# Designing a minibinder against bacterial ribonuclease 3

A tyrosine on one of the target's strands sits at the heart of this site, offering a binder both an aromatic ring and a stretch of backbone. Nearby are helices carrying lysine, arginine and several glutamates. The target is bacterial ribonuclease 3, an enzyme that cuts double-stranded RNA.

Target sequence: MLSPQRQGETPYDFARRLGLTFKDPRLLVRALTHRSYLNEHPEALEDNERLEFLGDAVLDFLVGEWLYHHFPEMPEGDLTRLRAALVCRDQLAAFAHQIELHRALLLGHGEEANGGRNRPTTLSAAFEALVGALYLDQGIEAVRRFLLPLLEPAMERILEARLDEDPKSRLQEWAQAQGYRAPTYHILEVRGPDHAREFDIEVRIEGQPYGRGKGPSKREASKSAAADALRKLGLA

Starting binder, 81 residues: MSSSWDDRNMTLEEARENLKRIKRLQKRVARAERDVEGRLESGSDDEDSRRDLLDLDSALFTAEFLAEYFQLRIRRWEARQ

Computed backbone of the complex, before any changes:
């Protein structure tokens, strides 16, 4: 493909479709400009890499802030894991795909021919650059409004996957379906030095032992105990 | 494949009530732990006090999981509205 003539979308049409009105449209064009495009268009002033750097920081802040307020009882370690899931490369590439960012990317001919328009690393970087550009043009509140419709469904999918895949949650749901009280987790023994602890945990249902597990933390040992109970119940 | 759509026979209001009960239980367990720790510090380090502390830690750990579980269910329910 020797020409930028493609079934793509202009940066202006892209912003309009998303309801984004840039005060400085050059920021939007820059966010969509891959380095390969800059190499072929000497009139272009800058690729999106510095905007990506800024957008990464803005995303970490906004997602962290959002999680803090949505889960006031959640321990810091769990908040950190959720934030990582929401801002990892694959998730950001999925957000880019949802808004069809690939259609508006400015790529050089070689990069286009090599599949760059659909490359997850390229898409995630451009999404971060778009966030950086929006932040510079309109401030943090505009970015928050832009991100919220993307974050809510992604969080729902992450939470659903946790509930469906977590053996402790599965056992809880089984017990509820049987009319039983919630399973209880009993720490039978803790061994080893503080930096290499081993927990031995038993899960009980209606007071009866059903599963047992070991791990380097209460969380891991209890997951193992619940998984053991599910196997014994024929549910795994 | 998942049947999570049916909320597993629990309403949003029931989940909220369960979360309140769990938070109250956490406070009661924390108070009981302080009492047991006080006995141990006063030189009453016996097998019954050590077992009590382990049982209370187990109860607290169970309650922490349940609080997280119900909070996640409540948030999922609200997101579907």
């Amino acid at each position: 493909m020797l020409s930028p003539q493609r079934q793509g979308e202009t940066p202006y049409d892209f912003a309009r479709r998303l309801g984004l009105t840039f005060k400085d449209p050059r920021l939007l064009v820059r966010a969509l400009t891959h380095r390969s495009y800059l190499n072929e268009h000497p009139e272009a002033l800058e690729d999106n890499e510095r905007l990506e750097f800024l957008g990464d920081a803005v995303l970490d802040f906004l997602v962290g802030e959002w999680l803090y307020h949505h889960f006031p009882e959640m321990p810091e370690g769990d908040l950190t894991r959720l934030r990582a899931a929401l801002v990892c490369r694959d998730q950001l590439a999925a957000f880019a795909h949802q808004i069809e960012l690939h259609r508006a990317l400015l790529l050089g001919h070689g990069e286009e021919a090599n599949g760059g328009r659909n490359r997850p690393t390229t898409l995630s970087a451009a999404f971060e650059a778009l966030v950086g550009a929006l932040y510079l043009d309109q401030g943090i509140e505009a970015v928050r409004r832009f991100l919220l419709p993307l974050l809510e469904p992604a969080m729902e999918r992450i939470l659903e996957a946790r509930l469906d895949e977590d053996p402790k949650s599965r056992l809880q749901e089984w017990a509820q379906a049987q009319g039983y009280r919630a399973p209880t987790y009993h720490i039978l023994e803790v061994r080893g030095p503080d930096h290499a602890r081993e927990f031995d945990i038993e899960v009980r249902i209606e007071g009866q032992p059903y599963g047992r597990g070991k791990g380097p933390s209460k969380r891991e040992a209890s997951k193992s105990a619940a998984a053991d109970a599910l196997r014994k119940l024929g549910l795994a | 494949m998942s049947s999570s759509w049916d909320d597993r026979n629990m309403t949003l209001e029931e989940a909220r009530e369960n979360l309140k009960r769990i938070k109250r239980l956490q406070k009661r367990v924390a108070r009981a732990e302080r009492d047991v720790e006080g006995r141990l510090e006063s030189g009453s380090d016996d097998e019954d006090s050590r077992r009590d502390l382990l049982d209370l830690d187990s109860a607290l750990f169970t309650a922490e999981f349940l609080a997280e579980y119900f909070q996640l269910r409540i948030r999922r329910w609200e997101a579907r509205q």

All structures and binding effects here are computed predictions, not measurements.

The binder makes most of its contacts through helix 2. Its T62 hydrogen-bonds to the backbone of that target tyrosine, Y185, and its S58 to the backbone of target I187. Farther along, binder Y69 hydrogen-bonds to target E173. Each variant is compared with the parent sequence, meaning the best design so far.

## The N-terminal loop

The short version for S4D/D7P: likely better binding. Binder S4 only grazes target E160 and D164, and D7 has no stable partner. Afterward, D4 makes no lasting contact, while P7 rests against target E173 and A177. Proline may stiffen the loop and remove a negative charge near E173, but the two substitutions arrive together, so neither can claim the credit. Both enter the parent sequence.

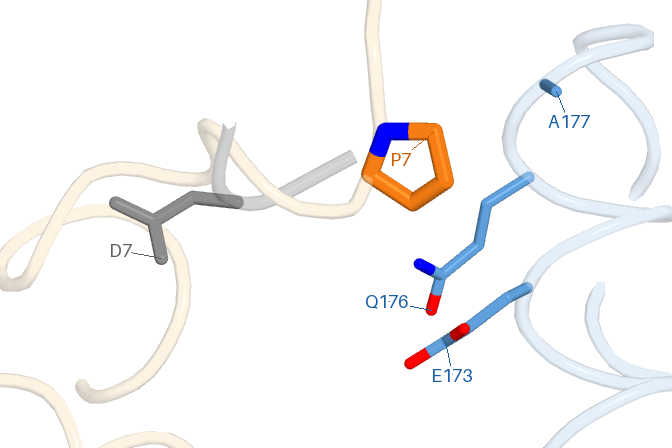
D7P near target E173, Q176 and A177, with the old binder overlaid on the new pose, the old side chain in gray, the new one in orange and target residues in blue. Dashes in these pictures mark polar contacts in a single prediction; some don't hold up in repeat predictions, and the text doesn't count them.

## The binding face of helix 2

Predicted affinity following F65M turns out much lower. Binder F65 lies against target K168, and methionine touches the same residue, so the contacts alone do not explain the drop. Perhaps a flat, rigid ring covers the lysine's hydrocarbon stem better than a flexible chain can. F65 stays.

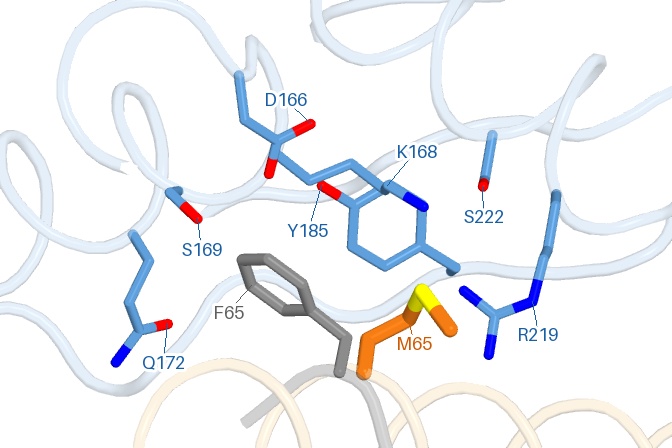
F65M among target K168, S169, Q172 and Y185.

As a result of L72K, computed affinity falls sharply. Binder L72 nestles among target F71, L159 and L163, and the lysine variant cannot be placed on the target with confidence. The probable cause is the cost of pushing a charge into a hydrophobic patch, so leucine is kept.

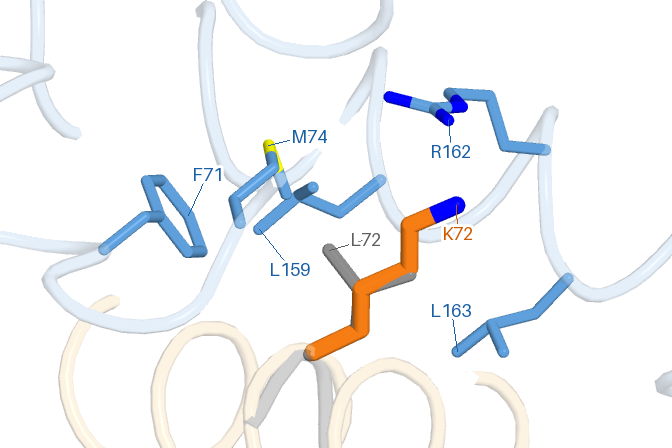
L72K overlaid on the parent's pose, beside target F71, M74, L159 and L163.

With S58Y applied, binding is predicted to be greatly reduced. Binder S58 sits against target H186 while hydrogen-bonding to the I187 backbone. The tyrosine variant yields no reliable model of the complex. Its ring may simply be too large for a spot where the helix comes so close to the strand, and serine remains.

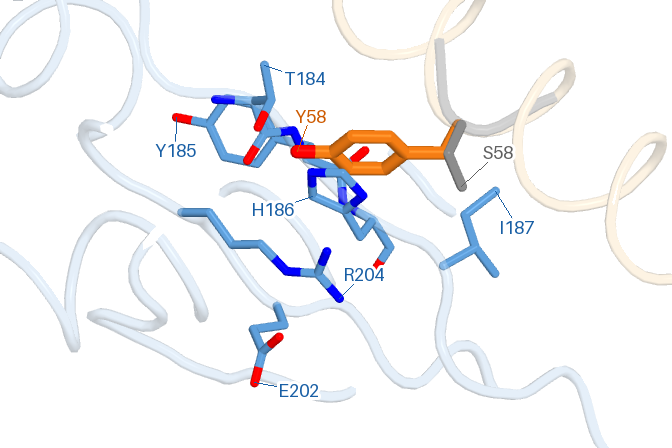
S58Y overlaid on the parent's pose, next to target Y185, H186 and I187.

One would expect the F61L variant to bind more tightly than the parent sequence. Binder F61 touches target Y185, K218 and S222; leucine keeps Y185 and K218 and trades S222 for I201. Binder F65 also gains contact with target S169 and Q172, while binder D57 loses both its contact with I187 and its salt bridge to K218. A smaller hydrophobic side chain seems to let the helix settle better, enough to outweigh those losses. L61 is carried forward.

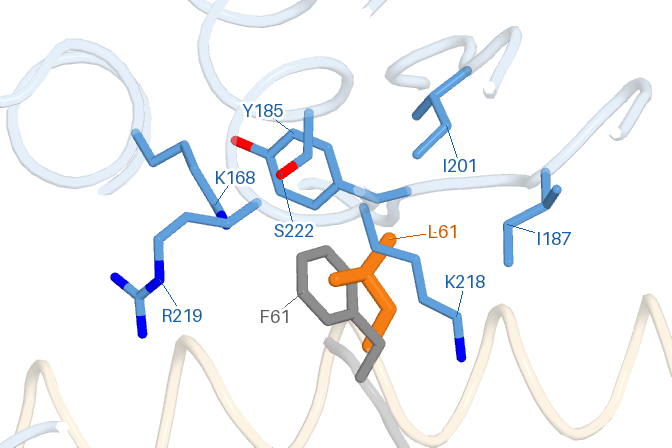
F61L among target Y185, I201, K218 and S222.

Judged against the parent sequence, S58E/R76F confers weaker predicted binding. Binder E58 keeps the hydrogen bond to the target's I187 backbone and adds one to H186. Binder R76, which touches target L163 and forms a salt bridge with E160, becomes a phenylalanine lying against E156 and E160. Binder W5 also meets target Q176. A ring against acidic side chains could be a poor match, as could a longer residue at 58, but the effects cannot be separated. Neither substitution is kept.

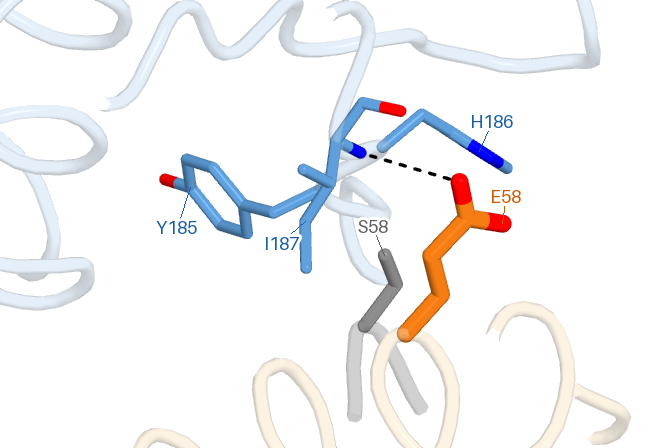
S58E beside target Y185, H186 and I187.

## The binder's ends and the acidic helix

The short version for S3E: likely no change. Neither serine nor glutamate at this binder loop position holds on to the target. Elsewhere, binder R80 gains contact with target E156, while binder Q71 loses target E73 and M74, and binder L72 loses L159. These shifts have no evident net effect, and the parent sequence stands.

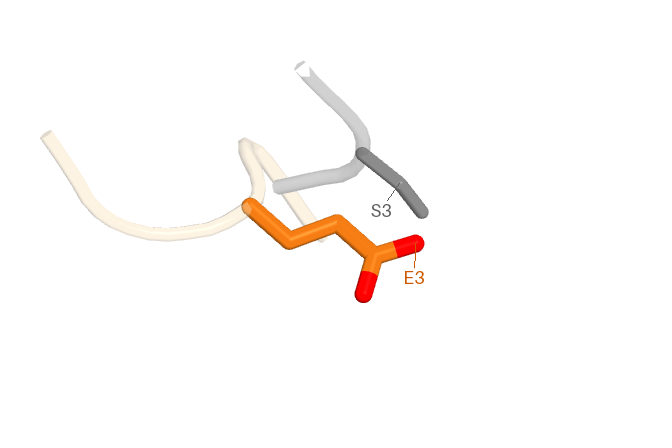
S3E, with no target residue close enough to draw.

Modelled affinity following R80L turns out essentially unchanged. Binder R80 forms salt bridges with target E156 and E160, whereas leucine only brushes E156. Ion pairs at the end of a helix are probably well exposed to water, which would make them worth little. The substitution is not adopted.

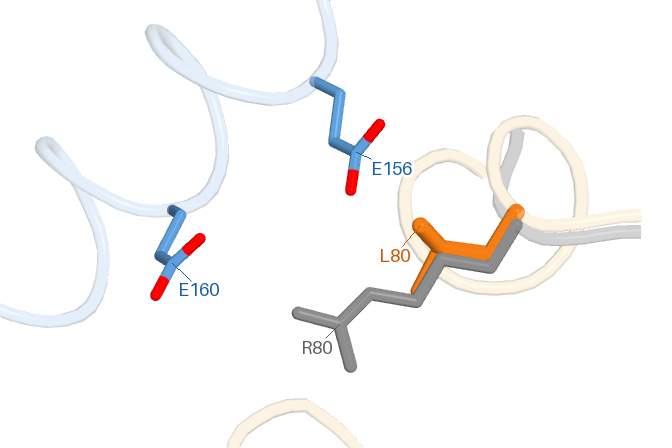
R80L near target E156 and E160.

As a result of R76K, predicted affinity holds. Lysine preserves the salt bridge to target E160 but gives up arginine's contact with L163, and binder Q71 loses its hydrogen bond to the target's M74 backbone. The two basic residues appear interchangeable here, and R76 stays in the parent sequence.

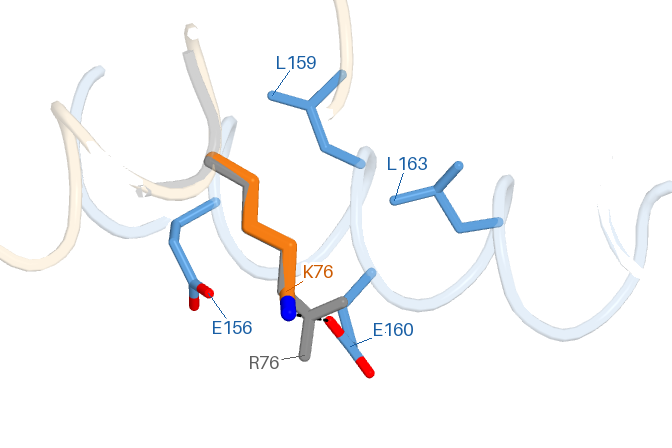
R76K with target E156, L159, E160 and L163.

With R76I applied, binding is presumably enhanced. Isoleucine abandons the E160 salt bridge and the L163 contact, settling instead against target E156 and L159. In the binder's loop, the P7 backbone now hydrogen-bonds to target Q176, R8 touches E173 and M10 touches Q176. Binder Y69 loses L163, and Q71 loses its hydrogen bond to M74.

Reaching L159 may be what matters, since it extends the hydrophobic patch around binder L72. Arginine, lysine and phenylalanine at 76 all miss that residue, although the new loop contacts could also contribute. I76 joins the parent sequence.

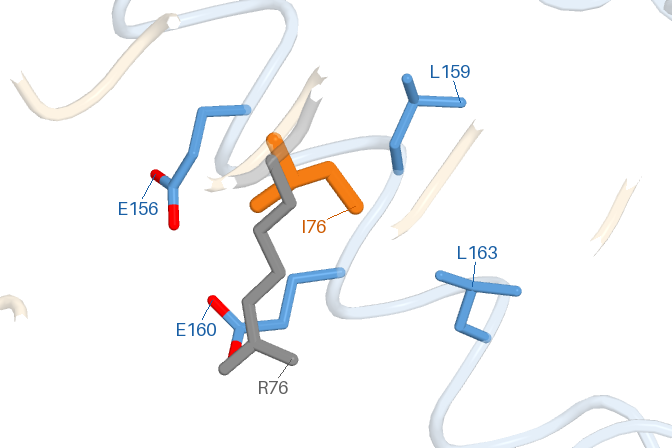
R76I with target E156, L159, E160 and L163.

One would expect the E78L variant to bind about as tightly as the parent sequence. Binder position 78 has no persistent contact with either side chain, which probably explains its tolerance. A new hydrogen bond from binder Q71 to target E73 brings no apparent benefit, and E78 is retained.

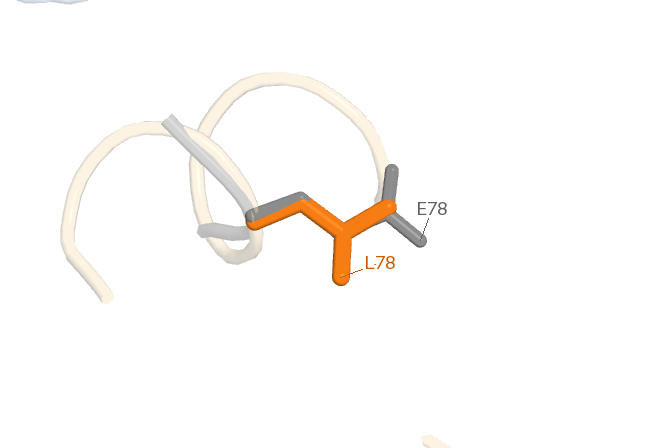
E78L, with no target residue near enough to show.

## The strand, its basic neighbors and the periphery

Judged against the parent sequence, L61P confers far weaker predicted binding. Binder L61 leans on target Y185 and K218, and with proline no trustworthy bound arrangement emerges. Proline lacks the backbone NH that a helix needs, so it probably distorts helix 2 where it crosses the strand. L61 stays.

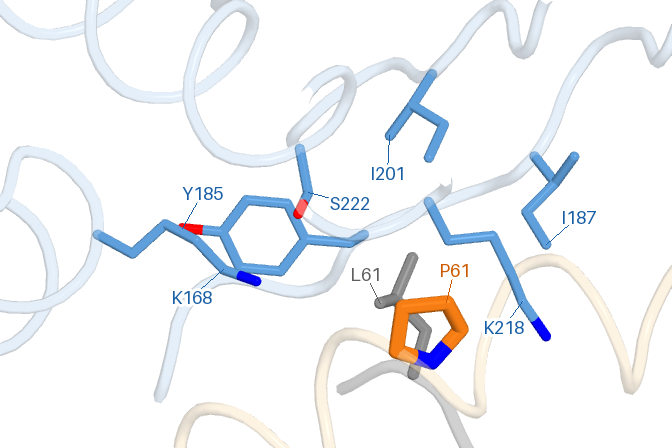
L61P overlaid on the parent's pose, near target Y185, I201 and K218.

The short version for S3E/D52E: likely no change in binding. Neither binder position engages the target steadily, before or after, and D52E merely lengthens an acidic side chain. The parent sequence keeps its original residues at both.

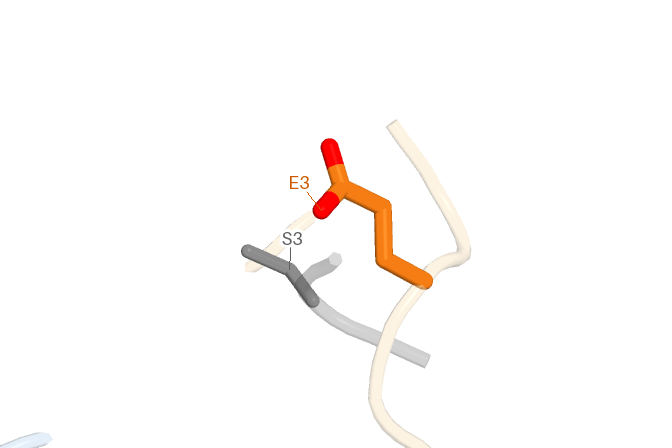
S3E, with no target residue within drawing range.

Computed affinity following S58V/L61E turns out much lower. Binder V58 touches target Y185, I187 and K218, but has no hydroxyl to maintain the hydrogen bond to the I187 backbone. Binder E61 leaves Y185 and K218 for R219. Binder D57 gains contact with K218, while P7, R8 and M10 lose their hold on target Q176 and E173. Both the missing hydrogen bond and a charge in leucine's place are plausible causes, and this pair cannot distinguish them. Both are discarded.

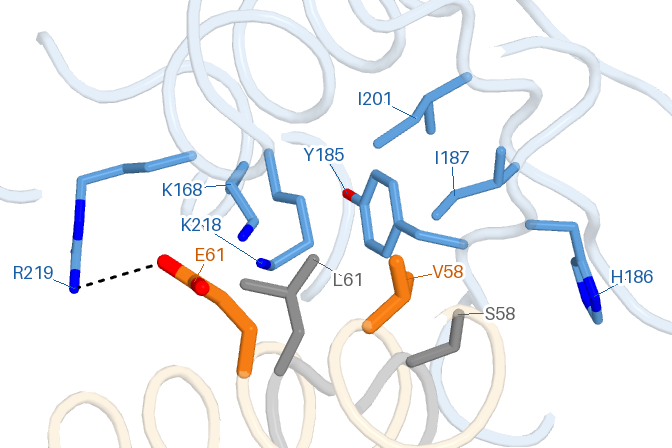
S58V/L61E near target Y185, H186, I187, K218 and R219.

As a result of E68R, predicted affinity drops steeply. Binder E68 forms a salt bridge with target R219 but also lies close to the like-charged D78. The arginine variant gives no dependable pose. Reversing the charge might ease repulsion from D78, but it sets two arginines against each other, which is apparently the greater cost. E68 is kept.

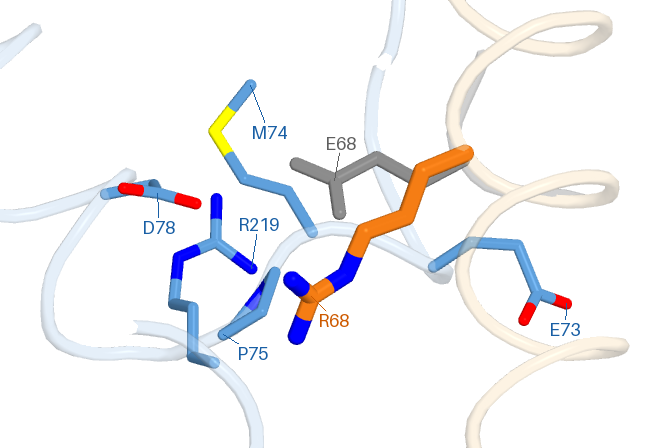
E68R overlaid on the parent's pose, near target D78 and R219.

## What this surface asks of a binder

The best design carries S4D/D7P/F61L/R76I. It is predicted to bind far better than the starting sequence, with a confidently modelled interface.

Final sequence: MSSDWDPRNMTLEEARENLKRIKRLQKRVARAERDVEGRLESGSDDEDSRRDLLDLDSALLTAEFLAEYFQLRIRIWEARQ

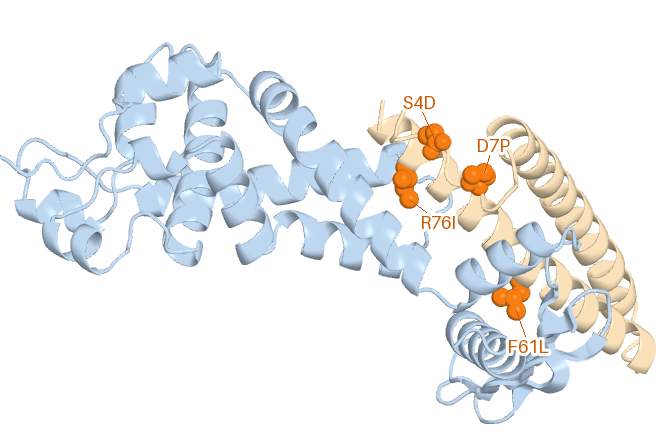
The final complex, with the target in pale blue, the binder in pale orange and the side chains that differ from the start as orange spheres.

The predictions favor a continuous helix with hydrophobic side chains fitted to each spot: leucine at binder position 61 against target Y185 and K218, phenylalanine at 65 against K168, leucine at 72 among F71, L159 and L163, and isoleucine at 76 reaching L159. They also favor serine at 58 for the I187 backbone, glutamate at 68 opposite R219, and the D4/P7 pair in the loop. The hydrogen bonds from binder T62 and Y69 persist in the final model, though neither position is varied.

Binder positions 3, 52, 78 and 80 tolerate the substitutions tried, and salt bridges to target E156 and E160 look dispensable. The predictions argue against a bulky ring at 58, proline at 61, methionine at 65, a positive charge at 68 or 72, and the pairs S58E/R76F and S58V/L61E.